# Mutating a nanobody against an Ostreidae Kazal-like protein

Target, a Kazal-like domain-containing protein from Ostreidae: MKTAFIFIVLFAYVCCVDQSTHCNMVCPMSWIPLCGSDGHTYSNECELRVTNCLQKSNIVKVRSGTCDTDTVG

Starting nanobody, numbered sequentially along the chain: QVQLQESGGGLVQAGGSLRLSCAASGRISRIYRMGWYRQAPGKERELVATIKGSGITIYADSVRGRFTIARDNAKNTVYLQMNSLNPEDTAVYYCNAGVRLEDSDDEGMYWGQGTQVTVSS

In silico complex, binder last:
């Protein structure tokens, strides 16, 4: 009884939380730009990680600095 | 010199809506991204929404489905439509923009002064 109850509560908690992506939205306010593999400029590595978390994507840094060919200003 | 001018904040009852605006002015050759952050009393400043130059948008989970970020490229202006507001949305909202300056190759991120949004229960 106790063990089954504890298991059910923990399992239900994990199941509900697993439906949402828990992305930490706290980022530095610094400008340390990088160019992502998607061709977009990110203000810092935190913004890239948050973007990947929220979109469930795998964008990687291809170089430091802005994308010279970022197509829309 | 880049200036970000925010407007649209204020007091609203829970369930209500507000639209924030942020216009970027100055000698800007390119805007790489614009976005909104917020800081509630006693909390760290957190990202709310961003829009890239391409139009790709990113939202915090806490605002997804309620807030919409949009950009007017002709005016270098970004908007945040906030619907279904609740007291937890009470904060100072800050606009920011990552830009390249026209007169130099310097790049930087600029911040607005912040605009207060207060949602009463």
């Amino acid at each position: 009884m106790k063990t089954a109850f504890i298991f059910i509560v923990l399992f239900a908690y994990v199941c509900c939380v697993d439906q949402s992506t828990h992305c930490n939205m706290v980022c530095p306010m610094s400008w340390i730009p990088l160019c992502g593999s998607d061709g977009h400029t990110y203000s810092n590595e935190c913004e890239l990680r948050v973007t990947n978390c929220l979109q469930k994507s795998n964008i990687v840094k291809v170089r430091s600095g802005t994308c010279d060919t970022d197509t829309v200003g | 010199q880049v200036q970000l001018q925010e407007s649209g904040g204020g007091l609203v009852q829970a369930g209500g809506s507000l639209r924030l605006s942020c216009a970027a002015s100055g000698r800007i050759s390119r805007i790489y991204r614009m976005g909104w952050y917020r800081q509630a009393p006693g909390k760290e400043r957190e990202l709310v929404a961003t829009i890239k130059g391409s139009g790709i948008t990113i939202y915090a989970d806490s605002v997804r489905g309620r807030f919409t970020i949009a950009r007017d490229n002709a005016k270098n202006t970004v908007y945040l439509q906030m619907n279904s507001l609740n007291p937890e949305d009470t904060a100072v909202y800050y606009c920011n923009a990552g830009v390249r300056l026209e007169d130099s190759d310097d790049e930087g991120m600029y911040w607005g002064q912040g605009t207060q949004v207060t949602v009463s229960s």

Every structure and binding outcome here was predicted by computation, and none was measured.

## 1. p.Gly53Asp + p.Glu107Phe

In the binder's CDR2, Gly53 grazed target Val72 and Gly73, while Glu107 in CDR3 lay against target Trp31 and hydrogen-bonded to Thr66. The predicted effect of replacing both was negative. No reliable pose emerged, so the added charge and the bulky ring could not be judged separately.

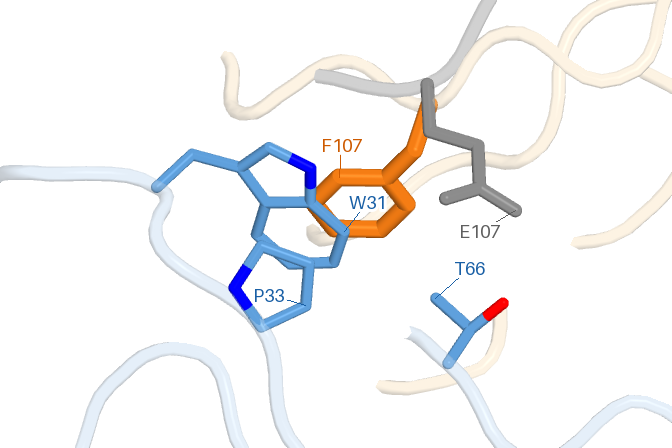
The p.Glu107Phe site with the variant laid onto the parent's pose, showing the old side chain in gray, the new in orange, and target Trp31, Pro33 and Thr66 in blue. Dashes in these pictures mark polar contacts in a single prediction; only those that persist from model to model count as bonds in the text.

## 2. p.Tyr59Leu + p.Glu107Thr

Binder Tyr59, in CDR2, only brushed target Leu54, and Glu107 again started from its contacts with target Trp31 and Thr66. This pair had a positive predicted effect and became the parent sequence.

Leu59 remained peripheral, while Thr107 packed against Trp31 and hydrogen-bonded to it. Elsewhere, binder Arg30 gained a salt bridge and Tyr32 a hydrogen bond to target Asp68. Binder Lys52 reached target His40, and Met109 left target Ser30. A short, neutral hydroxyl side chain may suit the edge of the indole better than a carboxylate, though neither mutation was tested alone.

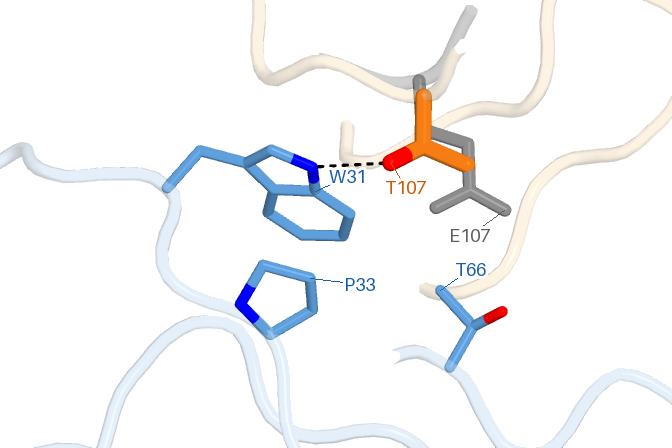
The p.Glu107Thr site beside target Trp31, Pro33 and Thr66.

## 3. p.Ser54Thr + p.Gly98Met

Ser54 in the binder's CDR2 hydrogen-bonded to target His40, and Gly98 in CDR3 just reached target Trp31. The predicted effect was negative, with no dependable placement of the binder. Threonine keeps a hydroxyl, so I would sooner suspect the long methionine, introduced where there had been no side chain.

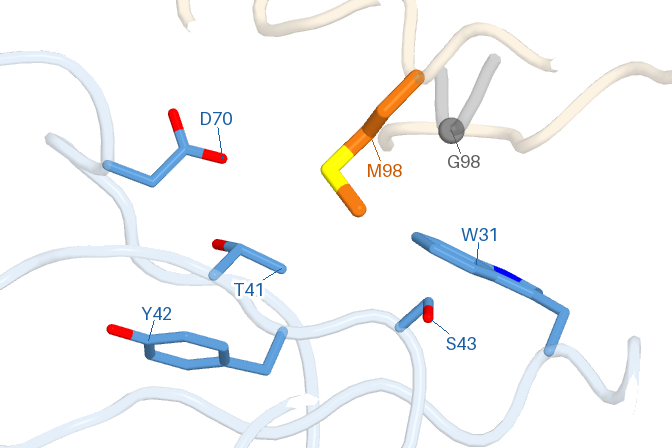
The p.Gly98Met site with target Trp31, Thr41, Tyr42 and Ser43.

## 4. p.Lys52His + p.Ile56Thr

Binder Lys52, in CDR2, packed against target His40 and Tyr42, hydrogen-bonded to the Thr41 backbone and formed a salt bridge with Glu47. Nearby, binder Ile56 rested on His40. Together the mutations had a positive predicted effect, and both were carried forward.

His52 kept the packing on His40 and Tyr42 but neither polar bond, and Thr56 still touched His40. A flat ring may fit this aromatic patch well enough to make the salt bridge dispensable, although the smaller, more polar threonine could equally have contributed.

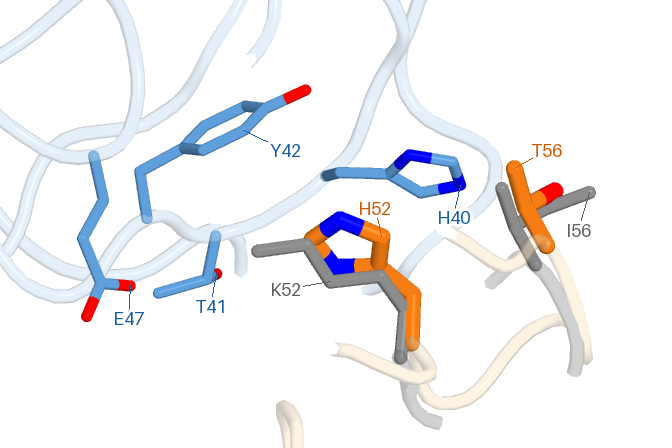
The p.Lys52His + p.Ile56Thr sites facing target His40, Thr41, Tyr42 and Glu47.

## 5. p.His52Ile + p.Leu59Met

The binder's new His52 lay against target His40 and Tyr42, with Leu59 at the fringe near target Leu54. The predicted effect was strongly negative. Both replacements kept those neighbours, but the hydrogen bond to His40 passed from binder Ser54 to Thr56. Branched isoleucine may fit less well than a ring, though such modest contact changes hardly explain the size of the loss.

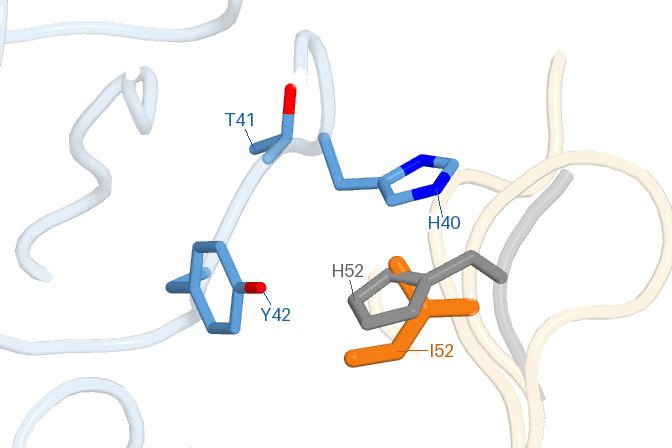
The p.His52Ile site with target His40, Thr41 and Tyr42.

## 6. p.Tyr32Arg + p.Gly98Ser

Tyr32 in the binder's CDR1 covered target Thr41 and Thr66 and hydrogen-bonded to the latter, while Gly98 skimmed target Trp31. Changing them produced a large negative predicted effect and no trustworthy pose. Flexible arginine may be a poor substitute for a ring over these threonines, or position 98 may lack room even for serine.

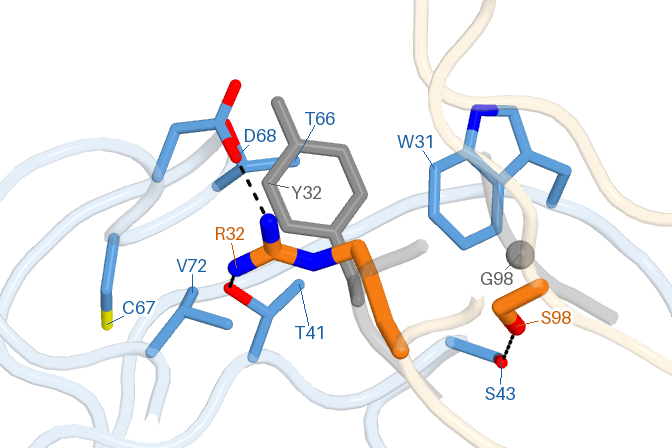
The p.Tyr32Arg + p.Gly98Ser sites near target Trp31, Thr41, Thr66 and Asp68.

## 7. p.Arg33Lys

Binder Arg33, in CDR1, formed a salt bridge with target Glu47. With lysine there, the predicted effect was neutral, and the parent sequence stayed. Lys33 preserved the bridge and added a hydrogen bond to target Ser43, suggesting that arginine's particular geometry was not needed.

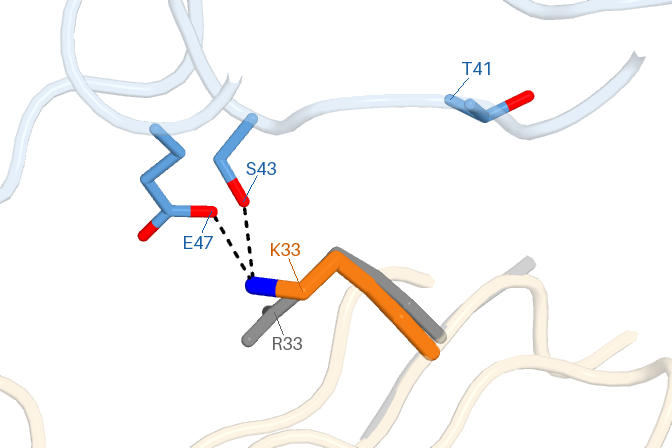
The p.Arg33Lys site with target Thr41, Ser43 and Glu47.

## 8. p.Ile58His + p.Leu59Phe

In the binder's CDR2, Ile58 leaned on Thr51 and Gln55 of the target helix, and Leu59 lightly touched Leu54. The predicted effect proved strongly negative, and the binder could not be placed with confidence. Position 59 had already accommodated tyrosine, so a polar ring disrupting the packing at 58 seems the likelier cause.

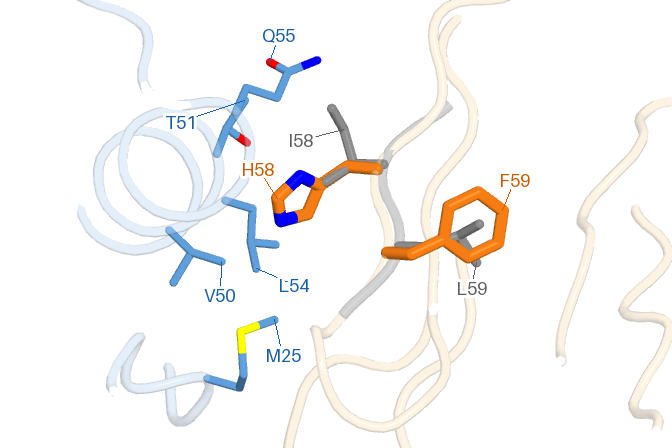
The p.Ile58His + p.Leu59Phe sites, laid onto the parent's pose, beside target Thr51, Leu54 and Gln55.

## 9. p.Gly108Leu

Gly108 in the binder's CDR3 made only glancing contact with target Trp31. This single mutation had a large negative predicted effect, leaving no credible pose. Leucine was probably too bulky for this part of the loop, between binder Thr107 and Met109, both of which engaged Trp31.

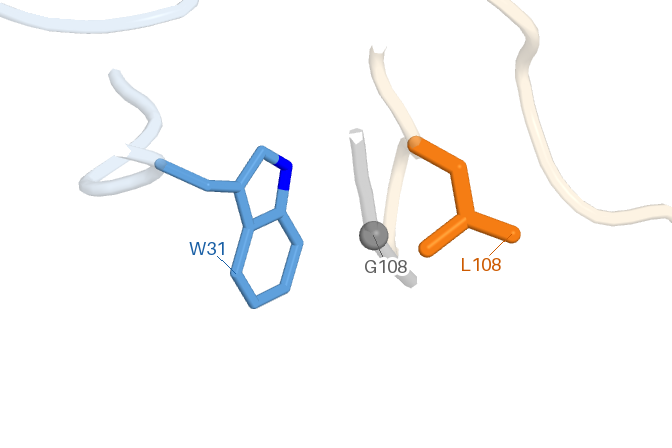
The p.Gly108Leu site next to target Trp31.

## 10. p.Ser54His + p.Met109Thr

Binder Ser54 supplied a hydrogen bond to target His40, and Met109 in CDR3 spanned target Trp31 and Ser43. For this variant the predicted effect was sharply negative. His54 touched His40 without the hydrogen bond, and the shorter Thr109 kept Trp31 but no longer reached Ser43. Either loss could have mattered.

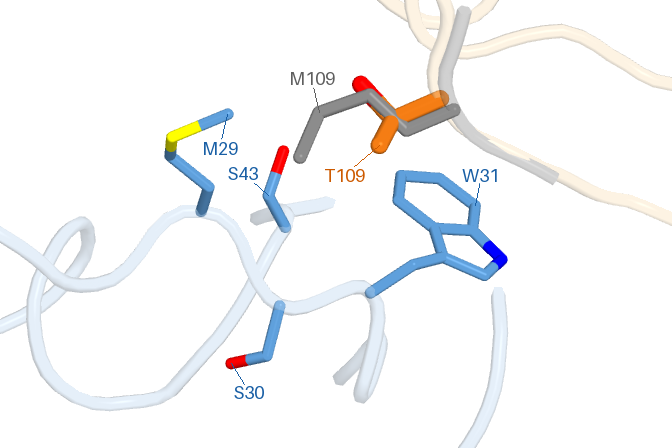
The p.Met109Thr site with target Met29, Ser30, Trp31 and Ser43.

## 11. p.Arg30Trp + p.Leu59Tyr

In the parent's model, binder Arg30 in CDR1 only skirted target Asp68 and Asp70, as Leu59 did target Leu54. A strongly negative predicted effect followed, with no convincing pose. Tyr59 merely restored the starting residue, which casts suspicion on a large hydrophobic tryptophan beside an acidic stretch, although the reversion may also have cost something.

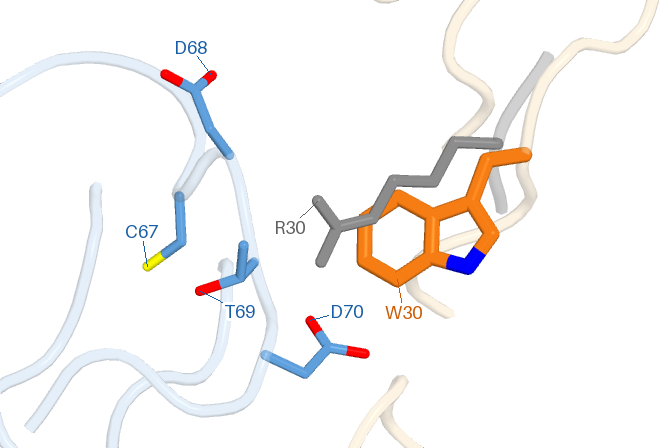
The p.Arg30Trp site, laid onto the parent's pose, near target Asp68, Thr69 and Asp70.

## 12. p.His52Leu + p.Gly108Tyr

Binder His52 sat against target His40 and Tyr42, and Gly108 at the margin of target Trp31. The predicted effect was heavily negative, and the pose became uncertain. Bulk at 108 had already been damaging alone, so tyrosine could account for this, leaving little to conclude about Leu52.

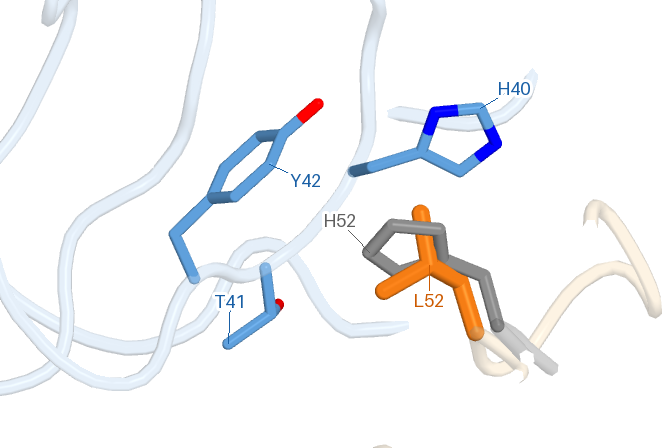
The p.His52Leu site with target His40, Thr41 and Tyr42.

## 13. p.Arg30Gly + p.Gly108Thr

Both binder residues were marginal contacts, Arg30 with target Asp68 and Asp70, and Gly108 with target Trp31. The predicted effect was negligible, so neither mutation was kept.

Gly30 grazed target Thr71 and Val72, Thr108 still only brushed Trp31, and binder Thr107 gained a backbone-mediated hydrogen bond with Trp31. Apparently Arg30 was dispensable here, and position 108 could accept a compact side chain.

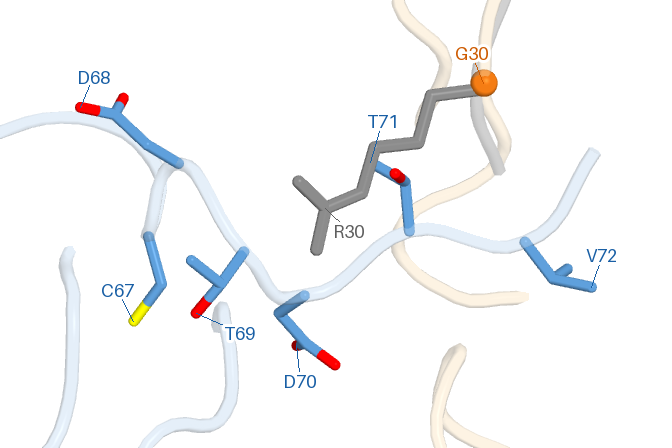
The p.Arg30Gly site along target Asp68, Asp70, Thr71 and Val72.

## 14. p.Tyr32Asn + p.His52Ser

Binder Tyr32 packed over target Thr41 and Thr66, with a hydrogen bond to Thr66, while His52 met target His40 and Tyr42. Here the predicted effect was markedly negative, and no reliable complex was obtained. Small polar side chains probably left too little packing surface at one or both sites.

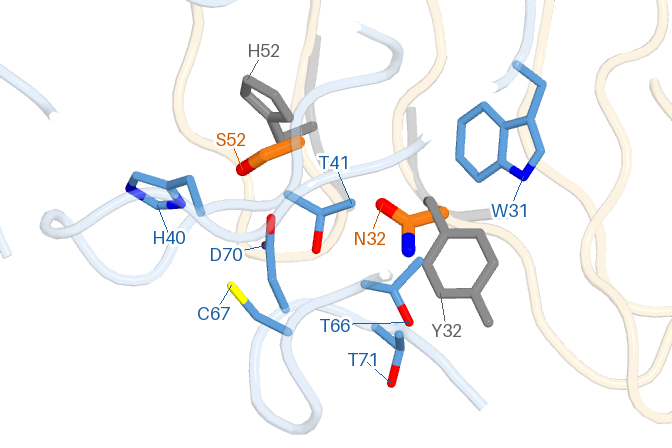
The p.Tyr32Asn + p.His52Ser sites near target His40, Thr41 and Thr66.

## 15. p.His52Ile + p.Gly98Ile

Isoleucine replaced both binder His52, which contacted target His40 and Tyr42, and Gly98, which lay just within reach of target Trp31. The pair had a strongly negative predicted effect and gave no dependable pose. Ile52 had still yielded a pose in variant 5, hinting that crowding at 98 added to the trouble.

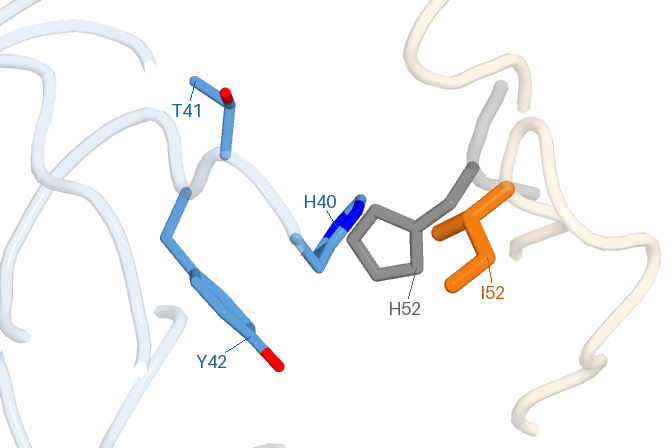
The p.His52Ile site in this variant, with target His40, Thr41 and Tyr42.

## 16. p.His52Phe + p.Ser54Thr

Binder His52 and Ser54 shared target His40, the former also packing on Tyr42 and the latter making a hydrogen bond. The predicted effect was essentially neutral, and the parent sequence was retained.

Phe52 contacted the same residues, while Thr54 kept the hydrogen bond and added packing on His40. This suggests that a flat ring mattered more at 52 than histidine's polarity. The tolerance of Thr54 also points toward Met98 as the problem in variant 3.

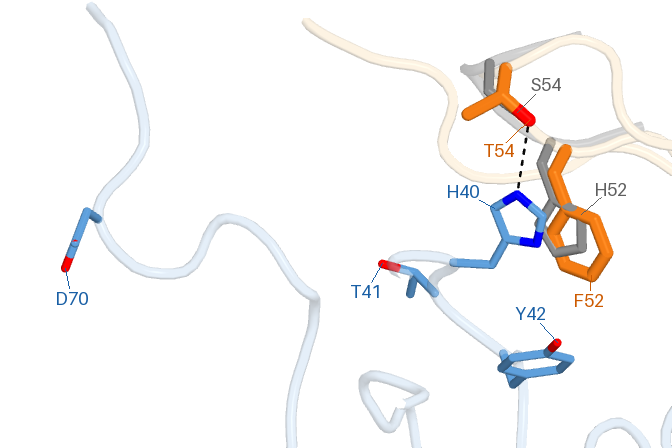
The p.His52Phe + p.Ser54Thr sites against target His40, Thr41 and Tyr42.

## 17. p.Arg33Phe

Binder Arg33 still held its salt bridge with target Glu47. On substituting phenylalanine, the predicted effect was positive, and this variant became the parent sequence.

Phe33 gave up the bridge and packed against target Trp31 and Ser43, while binder Ala60 lost contact with target Met25. Since lysine had kept the charge without benefit, aromatic packing beside the indole was probably worth more than the ion pair.

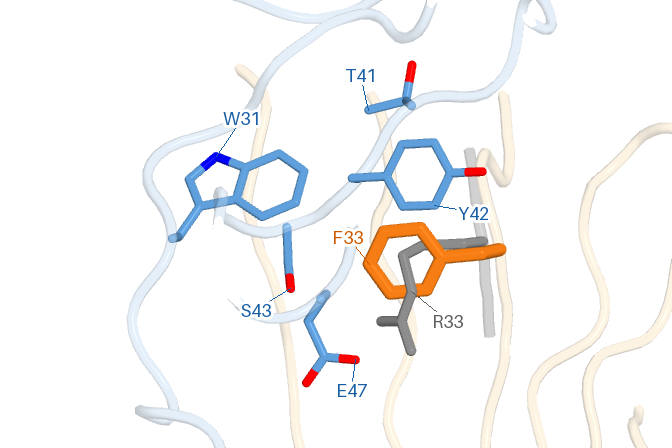
The p.Arg33Phe site with target Trp31, Ser43 and Glu47.

## 18. p.Tyr32His

Binder Tyr32 now packed against target Thr41, Thr66 and Asp68, hydrogen-bonding to Thr66 and Asp68. Histidine had no appreciable predicted effect and was not adopted.

His32 still covered the threonines and hydrogen-bonded to Thr41, which binder Phe33 now also touched. It no longer reached Asp68, and binder Arg30 and Arg100 lost their salt bridges to that residue. A ring over the threonines therefore seemed more important than the Asp68 network.

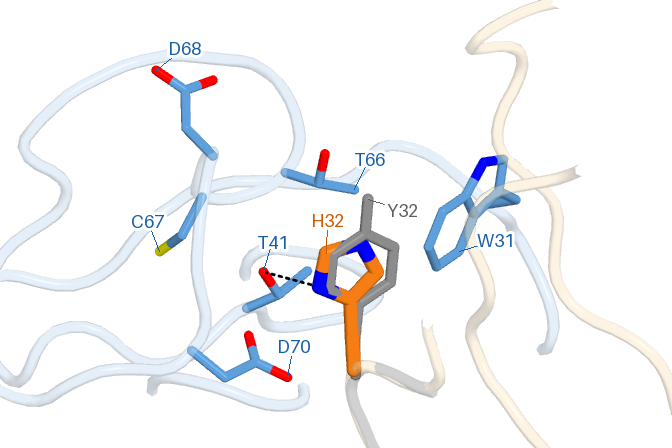
The p.Tyr32His site with target Thr41, Thr66 and Asp68.

## What the predictions favor

The best design was variant 17, carrying p.Arg33Phe + p.Lys52His + p.Ile56Thr + p.Tyr59Leu + p.Glu107Thr. Its predicted binding was far better than the starting nanobody's, with a confidently modelled interface.

Final sequence: QVQLQESGGGLVQAGGSLRLSCAASGRISRIYFMGWYRQAPGKERELVATIHGSGTTILADSVRGRFTIARDNAKNTVYLQMNSLNPEDTAVYYCNAGVRLEDSDDTGMYWGQGTQVTVSS

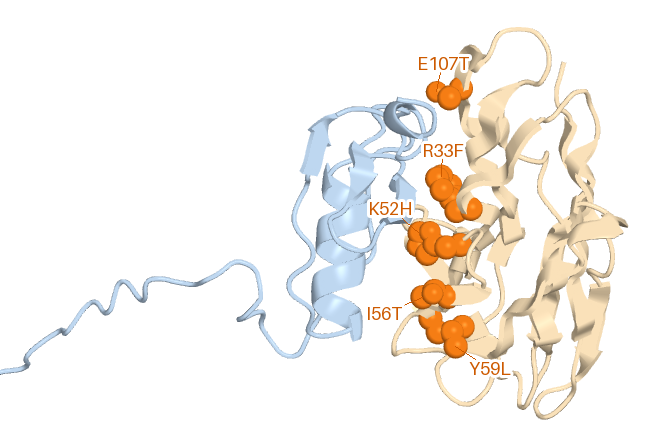
The whole final complex, with the target in pale blue, the binder in pale orange and the mutated side chains as orange spheres.

The predictions favor rings at three binder positions: Phe33 against target Trp31 and Ser43, histidine or phenylalanine at 52 against target His40 and Tyr42, and tyrosine or histidine at 32 over target Thr41 and Thr66. Small hydroxyl side chains suit binder positions 54 and 56 beside target His40, and 107 beside Trp31. Binder Met109, reaching target Met29, Trp31 and Ser43, and Ile58, on target Thr51, seem worth keeping, though each was changed only in a pair.

The binder's framework also contributed, although it was never mutated. Glu46 and Leu47 lay against target Met25, with Leu47 bonded to it backbone to backbone. Glu44 met target Val26, Arg45 and Trp111 met target Met29, and Tyr37 hydrogen-bonded to target Glu47.

Salt bridges to target Glu47 and Asp68 appeared optional. The clearest thing to avoid is a large side chain at binder position 108. Paired mutations argue more tentatively against replacing Gly98, placing tryptophan at 30, or exchanging the rings at 32 and 52 for non-aromatic side chains.